# A nanobody against a Bacillus phage protein

The target is a phage protein from the Bacillus cereus group, or possibly one domain of it. The binding site spans several strands and nearby loops, mixing aromatic and aliphatic side chains with many acidic ones.

Target sequence: MERQMDLREVKKKINESRVSKLQVELFNWNGDEDESGFDLMVNLLDSDGDLIKDMVVIEYKQEEEKQAQAEAKKIHKKLSEHYTWMEVKYTETHE

The binder is a nanobody, numbered sequentially along its chain rather than by an antibody scheme.

Starting sequence: QVQLVESGGGLVRPGGSLRLSCAASGSKITLSPMGWYRQAPGKQRELVARITFSGNARYADSVKGRFTISRDNAKNAVYLQMNSLKPEDTAVYYCNAYGPGEPGGNYWGQGTQVTVSS

Computed backbone of the complex, before any changes:
Amino acid sequence: MERQMDLREVKKKINESRVSKLQVELFNWNGDEDESGFDLMVNLLDSDGDLIKDMVVIEYKQEEEKQAQAEAKKIHKKLSEHYTWMEVKYTETHE
Amino acid sequence: QVQLVESGGGLVRPGGSLRLSCAASGSKITLSPMGWYRQAPGKQRELVARITFSGNARYADSVKGRFTISRDNAKNAVYLQMNSLKPEDTAVYYCNAYGPGEPGGNYWGQGTQVTVSS
């Protein structure tokens, strides 16, 4: 993994923004050849559904799919429990 | 309706450079991720490069160090600077973009031909 962002840093970025909706997204991308992977993202959206910011929180290799899904669901749960006044959506996007 | 329009393809000698551009029209929202795929005759379409709204970029290993992706968020535009081009880079290059959080809502351009030949 090249970079991880701790949940406290994620919350700081959310609190600095005028966010109306949050989305935890696990984005499955294809590499060339046989390698692919997952970006665990937190997307910050305004009331019109437009991006304020997207953050790649953790990058996973393809063989780490179960770990990626577990962490994405954990982050989704924690953010939903903390930001009770807004919609926090979970999505898996596959290419 | 969102439309992606590519430009900048063409014929170039090995070692040359090209810059591809893709602009979105008809979108009320910022698109992310945006990127480039390519397809050579008889091959499957493959990722070349992808960039998020906030600037996180990924590259196929075959182009790393030679190609640079960038974007202009205000224009919903994405660019691919291609340097040190090789004959194996010959392909149709397609612009691709997603609406954030819309797993079935990706968009594709019609493609622009890049040919690298002596």
């Amino acid at each position: 993994m090249e970079r991880q962002m701790d949940l406290r840093e994620v919350k700081k970025k959310i609190n600095e923004s005028r966010v109306s909706k949050l989305q935890v997204e696990l984005f499955n991308w294809n590499g060339d050849e046989d390698e692919s992977g997952f970006d665990l993202m937190v997307n910050l959206l305004d009331s019109d559904g437009d991006l304020i910011k997207d953050m790649v929180v953790i990058e996973y290799k393809q063989e780490e799919e179960k770990q990626a899904q577990a962490e994405a669901k954990k982050i989704h749960k924690k953010l939903s429990e903390h930001y009770t006044w807004m919609e926090v959506k979970y999505t898996e996007t596959h290419e | 309706q969102v439309q992606l329009v590519e430009s900048g393809g063409g014929l170039v000698r090995p070692g040359g450079s090209l810059r591809l551009s893709c602009a979105a029209s008809g979108s009320k929202i910022t698109l992310s991720p945006m990127g480039w795929y390519r397809q050579a005759p008889g091959k499957q379409r493959e990722l070349v490069a992808r960039i998020t709204f906030s600037g996180n970029a990924r590259y196929a290993d075959s182009v790393k160090g030679r190609f640079t992706i960038s974007r202009d968020n205000a224009k919903n535009a994405v660019y691919l600077q291609m340097n040190s081009l090789k004959p194996e880079d010959t392909a149709v290059y397609y612009c691709n973009a997603y609406g954030p959080g819309e797993p079935g809502g990706n968009y594709w351009g019609q493609g622009t031909q890049v040919t690298v030949s002596s």

All structures are computed, and each outcome comes from comparing predicted interfaces, with nothing measured. Every variant is built on the baseline, the best design up to that point.

## Contacts from the three CDRs

The first variant, N56Y in CDR2, comes out ahead in the prediction. Asn56 rests only against the target's Val56, whereas tyrosine also reaches target Gln4 and Glu59 and hydrogen-bonds to the latter. A ring with a polar tip plausibly suits this mixed surface. The change is kept.

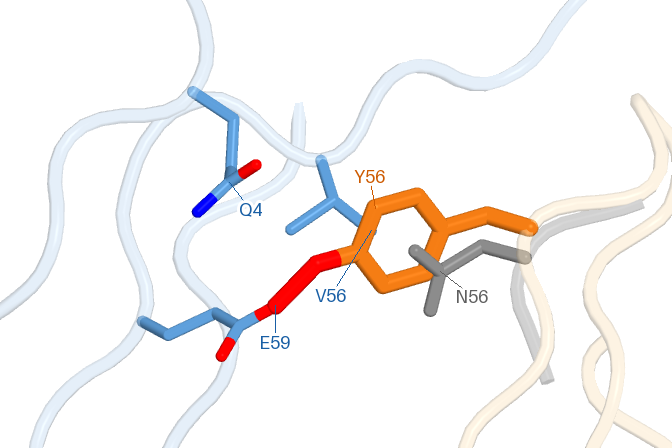
N56Y, with the old side chain gray, the new one orange, and target Gln4, Val56 and Glu59 blue. Dashes in these pictures mark polar contacts in a single prediction; some don't hold up in repeat predictions, and the text doesn't count them.

G104S, in CDR3, also comes out ahead and is carried forward. Neither glycine nor serine touches the target steadily here, so local contacts do not explain the result. Elsewhere, the binder's Arg50 gains a salt bridge to target Glu95.

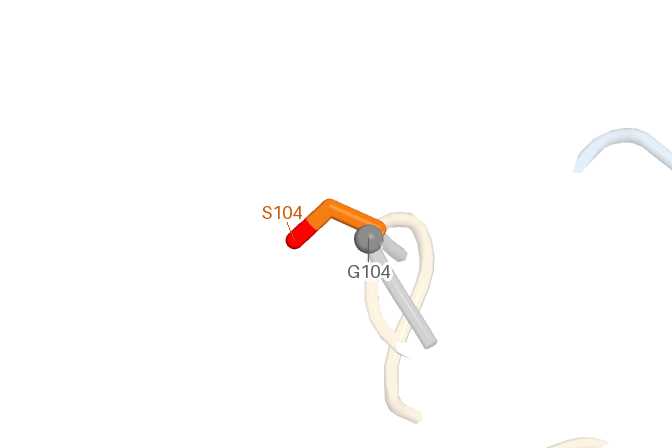
G104S, with no target residue near enough to be drawn.

Combining I29N and P33F in CDR1 with P100V in CDR3 puts the design ahead, and all three join the baseline. Where Pro33 meets only target Phe27, phenylalanine also covers Trp29 and Met41. Val100 retains proline's contact with target Leu51, while Asn29 merely grazes target Asp50, which isoleucine lay against. Fuller hydrophobic coverage may help, but the binder also shifts, and no single change can be credited.

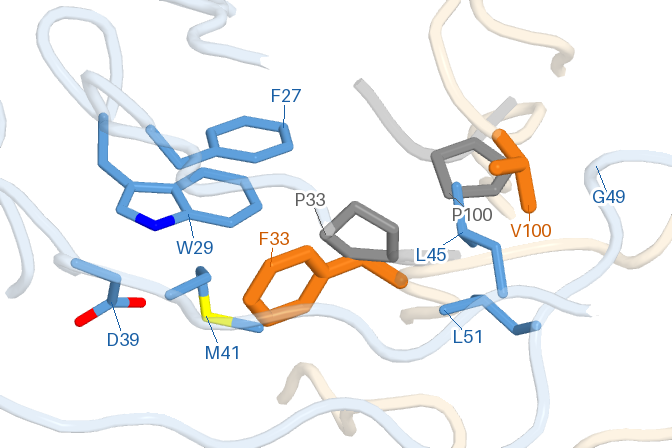
P100V and P33F among target Phe27, Trp29, Met41 and Leu51.

## The aromatic patch and its acidic border

With R50K in CDR2, the prediction falls far behind. Both side chains lie against target Trp29, but lysine lacks arginine's hydrogen bond to the backbone of target Glu35. The binder's Arg58 also loses its salt bridge to that residue. Charge alone seems insufficient without arginine's reach and branched hydrogen-bonding tip.

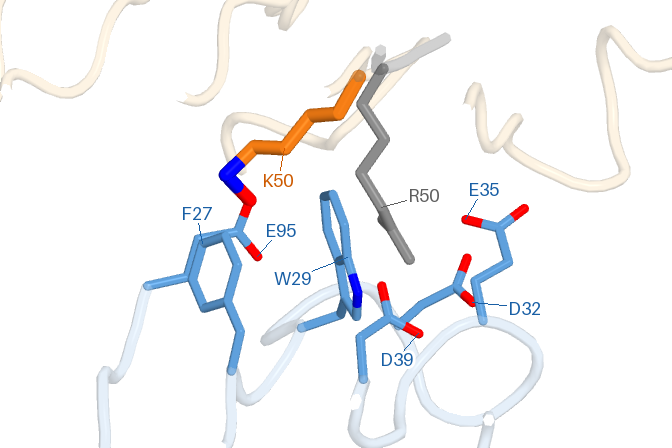
R50K near target Trp29, Asp32, Glu35 and Asp39.

F33L comes out behind. Leucine keeps the contact with target Phe27 but gives up Trp29 and Met41, suggesting that it is too small to span the patch as phenylalanine does.

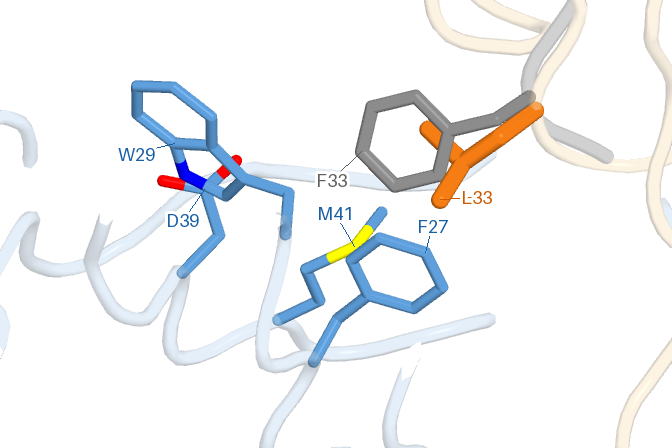
F33L facing target Phe27, Trp29 and Met41.

Two CDR2 changes, F53Q and R58Y, together come out ahead and are adopted. Like phenylalanine, Gln53 lies against target Leu51 and Lys53, but it adds hydrogen bonds to the backbone of Ile52 and Asp54. An amide is well suited to such exposed strand backbone. Tyr58 trades arginine's salt bridges to target Glu35, Asp39 and Glu59 for close contact with the first two and a hydrogen bond to Asp39. The binder's framework Tyr37 also settles against target Asp32. The share of each change is unresolved.

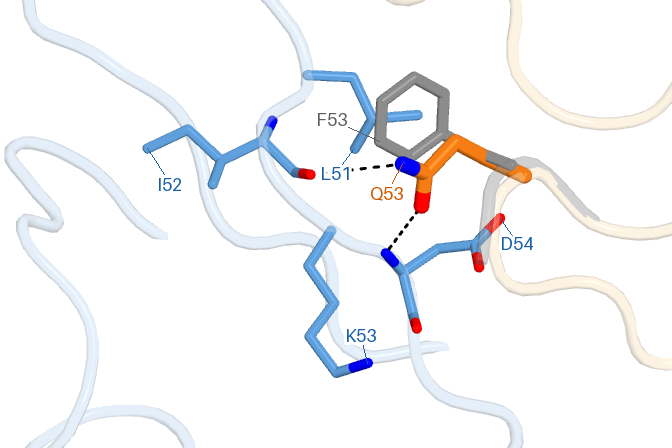
F53Q alongside target Leu51, Ile52, Lys53 and Asp54.

Y58K leaves the design far behind in the prediction. Lysine forms a salt bridge to target Glu59 but abandons tyrosine's contacts with Glu35 and Asp39, and the binder's Tyr37 loses target Asp32. Even on this acidic surface, a fitted ring appears to be worth more than a positive charge.

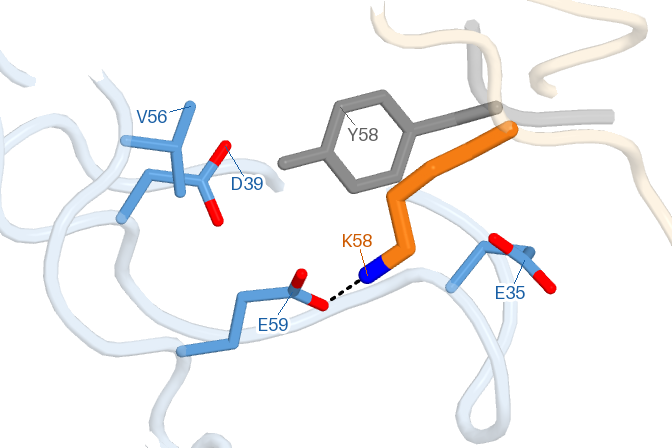
Y58K among target Glu35, Asp39, Val56 and Glu59.

The variant pairing F33T with Y59N lands far behind. Phe33, which in this baseline covers target Phe27, Trp29, Asp39 and Met41, gives way to a threonine that only brushes the surface. In CDR2, Asn59 loses tyrosine's faint touch on target Glu35, and the binder shifts. Uncovering the patch is a likely cause, though it is not isolated.

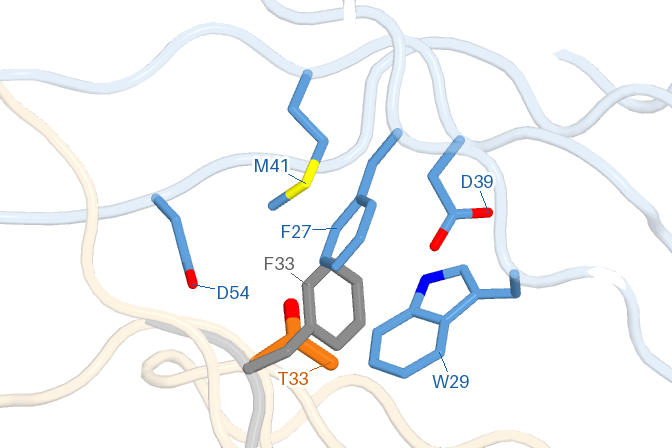
F33T near target Phe27, Trp29, Met41 and Asp54.

N29G with F33W comes out behind. Tryptophan keeps all of phenylalanine's partners and adds target Val56, while glycine nearly loses the contact Asn29 now makes with target Asp50. The binder's Tyr37 and Arg50 both let go of target Asp32. The larger ring may disturb its neighbours, or the glycine may be responsible.

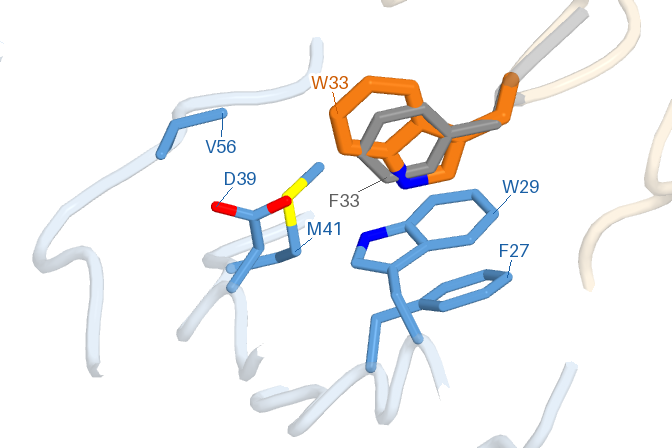
F33W against target Phe27, Trp29, Met41 and Val56.

For T30W plus F33Y, both in CDR1, the prediction is far behind the baseline. Trp30 only skims target Asp50 and Leu51, little more than threonine does. Tyr33 hydrogen-bonds to target Asp39 and still meets Phe27 and Met41, but loses Trp29. The new bond evidently does not compensate for what the pair costs.

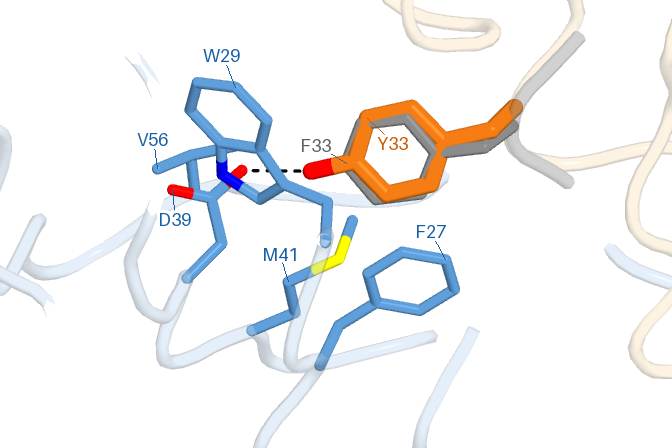
F33Y beside target Phe27, Trp29, Asp39 and Met41.

Y58R, accompanied by G101F in CDR3, comes out far behind. Arginine forms salt bridges to target Asp39 and Glu59 but lacks the ring's contact with Glu35. Phe101 reaches target Lys21, Leu45 and Lys89, giving up glycine's backbone hydrogen bond to Gln23. The binder's hold on target Asp32 is lost too. This echoes Y58K, although either change could contribute.

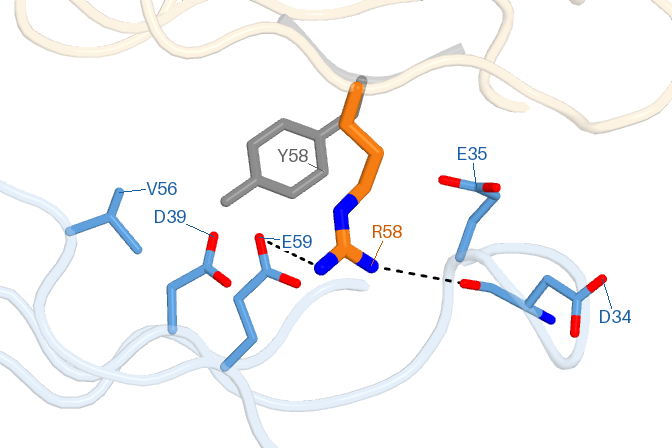
Y58R near target Glu35, Asp39 and Glu59.

A variant carrying L31S, Y58V and E102V, one in each CDR, finishes far behind. Ser31 loses leucine's light touch on target Leu51. Val58 leaves target Glu35 and Asp39 and scarcely reaches Glu59, while Val102 exchanges glutamate's contact with target Lys89 for a glancing one with Asp50. All three side chains shrink, and the losses may add up.

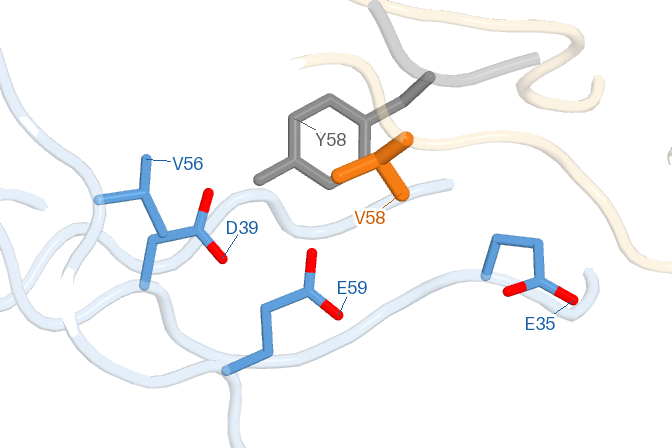
Y58V with target Glu35, Asp39, Val56 and Glu59.

## Strand backbone and the surface around Trp29 of the target

Together, N29I, F33I and Q53Y put the prediction far behind. Ile29 loses target Asp50, and Ile33 keeps target Phe27 and Met41 but not Trp29 or Asp39. Tyr53 retains only target Leu51, with none of glutamine's hydrogen bonds. The binder shifts, perhaps because the patch and the strand are loosened at once.

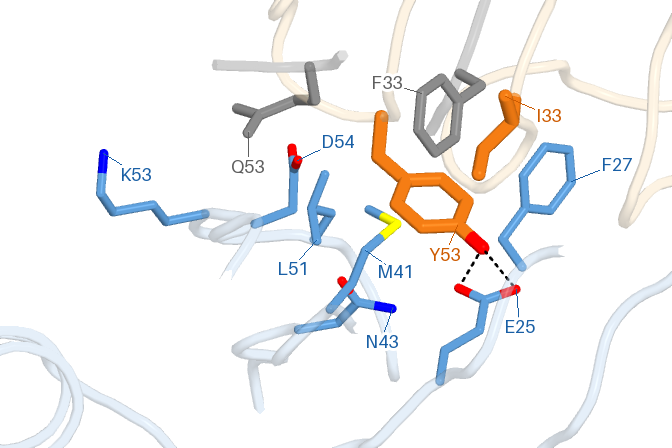
Q53Y and F33I near target Phe27, Met41, Leu51, Lys53 and Asp54.

Q53G alone comes out far behind. The binder can no longer be placed reliably, so its new contacts cannot be read. Glycine has no side chain to bond to the backbone of target Ile52 and Asp54 or lie against Leu51 and Lys53, and its flexibility may also unsettle CDR2.

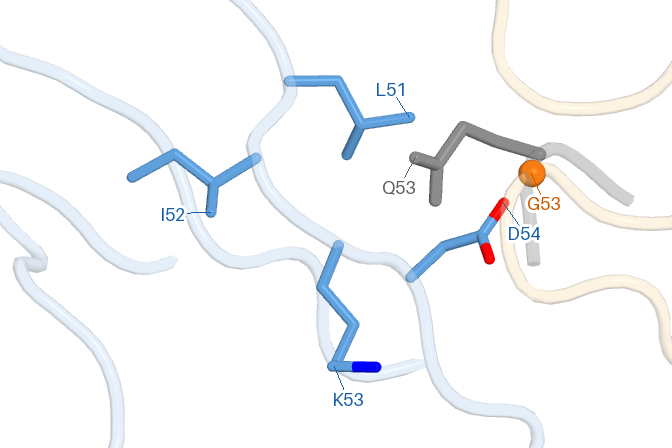
Q53G next to target Leu51, Ile52, Lys53 and Asp54.

T30G with Y98M also falls far behind, and the modelled arrangement is uncertain. In the baseline, Thr30 hardly reaches target Leu51, whereas Tyr98 in CDR3 lies against target Phe27, Trp29 and Thr93. Losing that ring is the more obvious explanation, but a glycine in CDR1 could matter too.

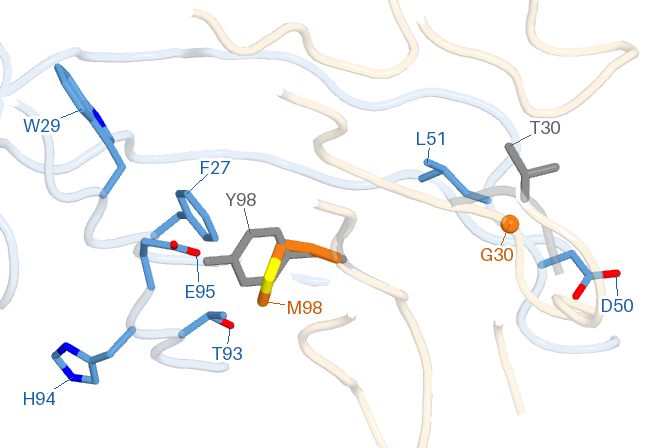
Y98M and T30G with target Phe27, Trp29, Leu51 and Thr93.

R50V sends the design far behind, without a dependable model of the complex. The baseline's Arg50 lies against target Trp29, bonds to the backbone of Glu35 and forms a salt bridge to Asp32. Short, nonpolar valine cannot supply either polar interaction.

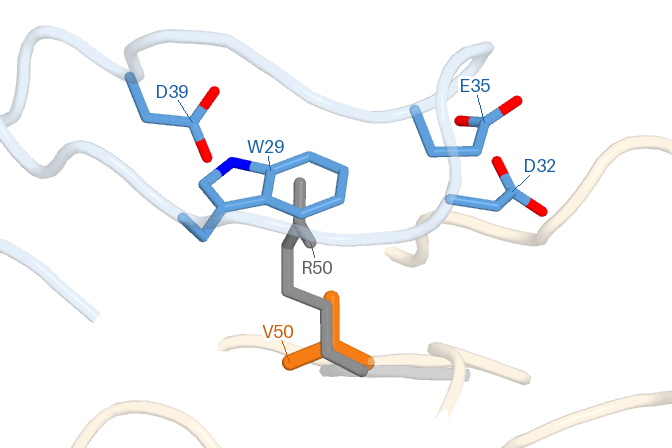
R50V near target Trp29, Asp32 and Glu35.

The combination of T30I, R50Y and Y58H comes out far behind. Ile30 grazes target Leu51 just as threonine does. Tyr50 keeps target Trp29 and hydrogen-bonds to Asp39, but lacks arginine's links to Asp32 and Glu35. His58 makes no lasting contact in place of tyrosine's, and the binder shifts. Rings as such do not seem enough for this region, though the effects cannot be separated.

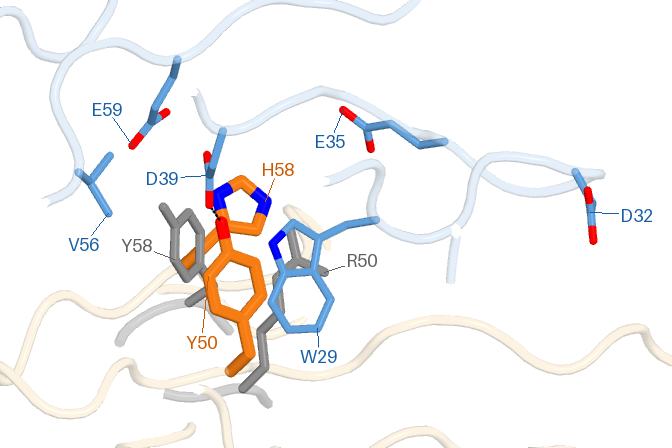
R50Y and Y58H among target Trp29, Asp32, Glu35 and Asp39.

With R50M the prediction is far behind, and the binder's position is doubtful. Methionine offers a long chain but neither the charge nor the hydrogen-bond donors that arginine presents to target Asp32 and Glu35. Taken with lysine and valine, this suggests that the guanidinium group itself matters.

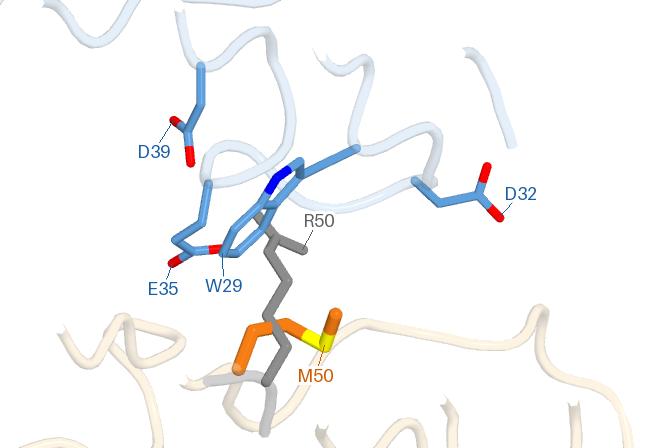
R50M facing target Trp29, Asp32 and Glu35.

## The whole interface

The best design is the baseline established by F53Q and R58Y, which also carries I29N, P33F, N56Y, P100V and G104S. It comes out far ahead of the starting nanobody, and its interface is predicted with confidence.

Final sequence: QVQLVESGGGLVRPGGSLRLSCAASGSKNTLSFMGWYRQAPGKQRELVARITQSGYAYYADSVKGRFTISRDNAKNAVYLQMNSLKPEDTAVYYCNAYGVGEPSGNYWGQGTQVTVSS

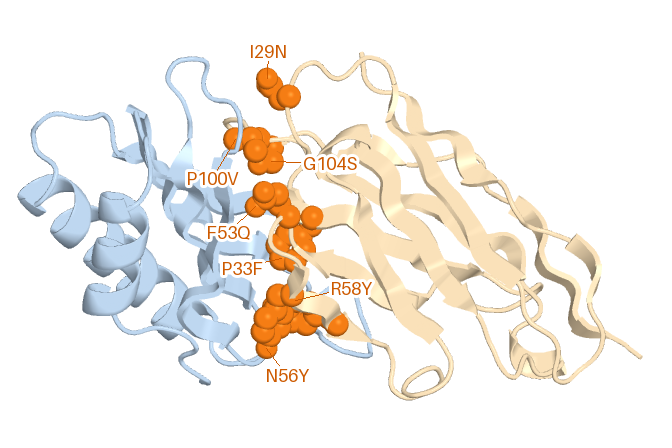
The final complex, with the target pale blue, the binder pale orange and side chains that differ from the start as orange spheres.

The predictions favor aromatic cover over the target's Phe27, Trp29 and Met41, supplied by the binder's Phe33 with Tyr98 alongside. At the acidic loop, they favor arginine at binder position 50, reaching target Asp32 and the Glu35 backbone. Tyrosines at binder positions 56 and 58 combine surface contact with hydrogen bonds to target Glu59 and Asp39, respectively. Along the target strand from Ile52 to Asp54, the preferred design uses glutamine at binder position 53 to engage the backbone, beside the unchanged Ser54.

They disfavor a smaller aliphatic side chain at binder position 33, lysine or nonpolar replacements at 50, and glycine at 53. Larger rings at 33, tried only alongside other changes, show no benefit. Nor should the target's acidity be read as an invitation to add positive charge everywhere: at binder position 58, the predictions prefer tyrosine's fit to lysine's salt bridge.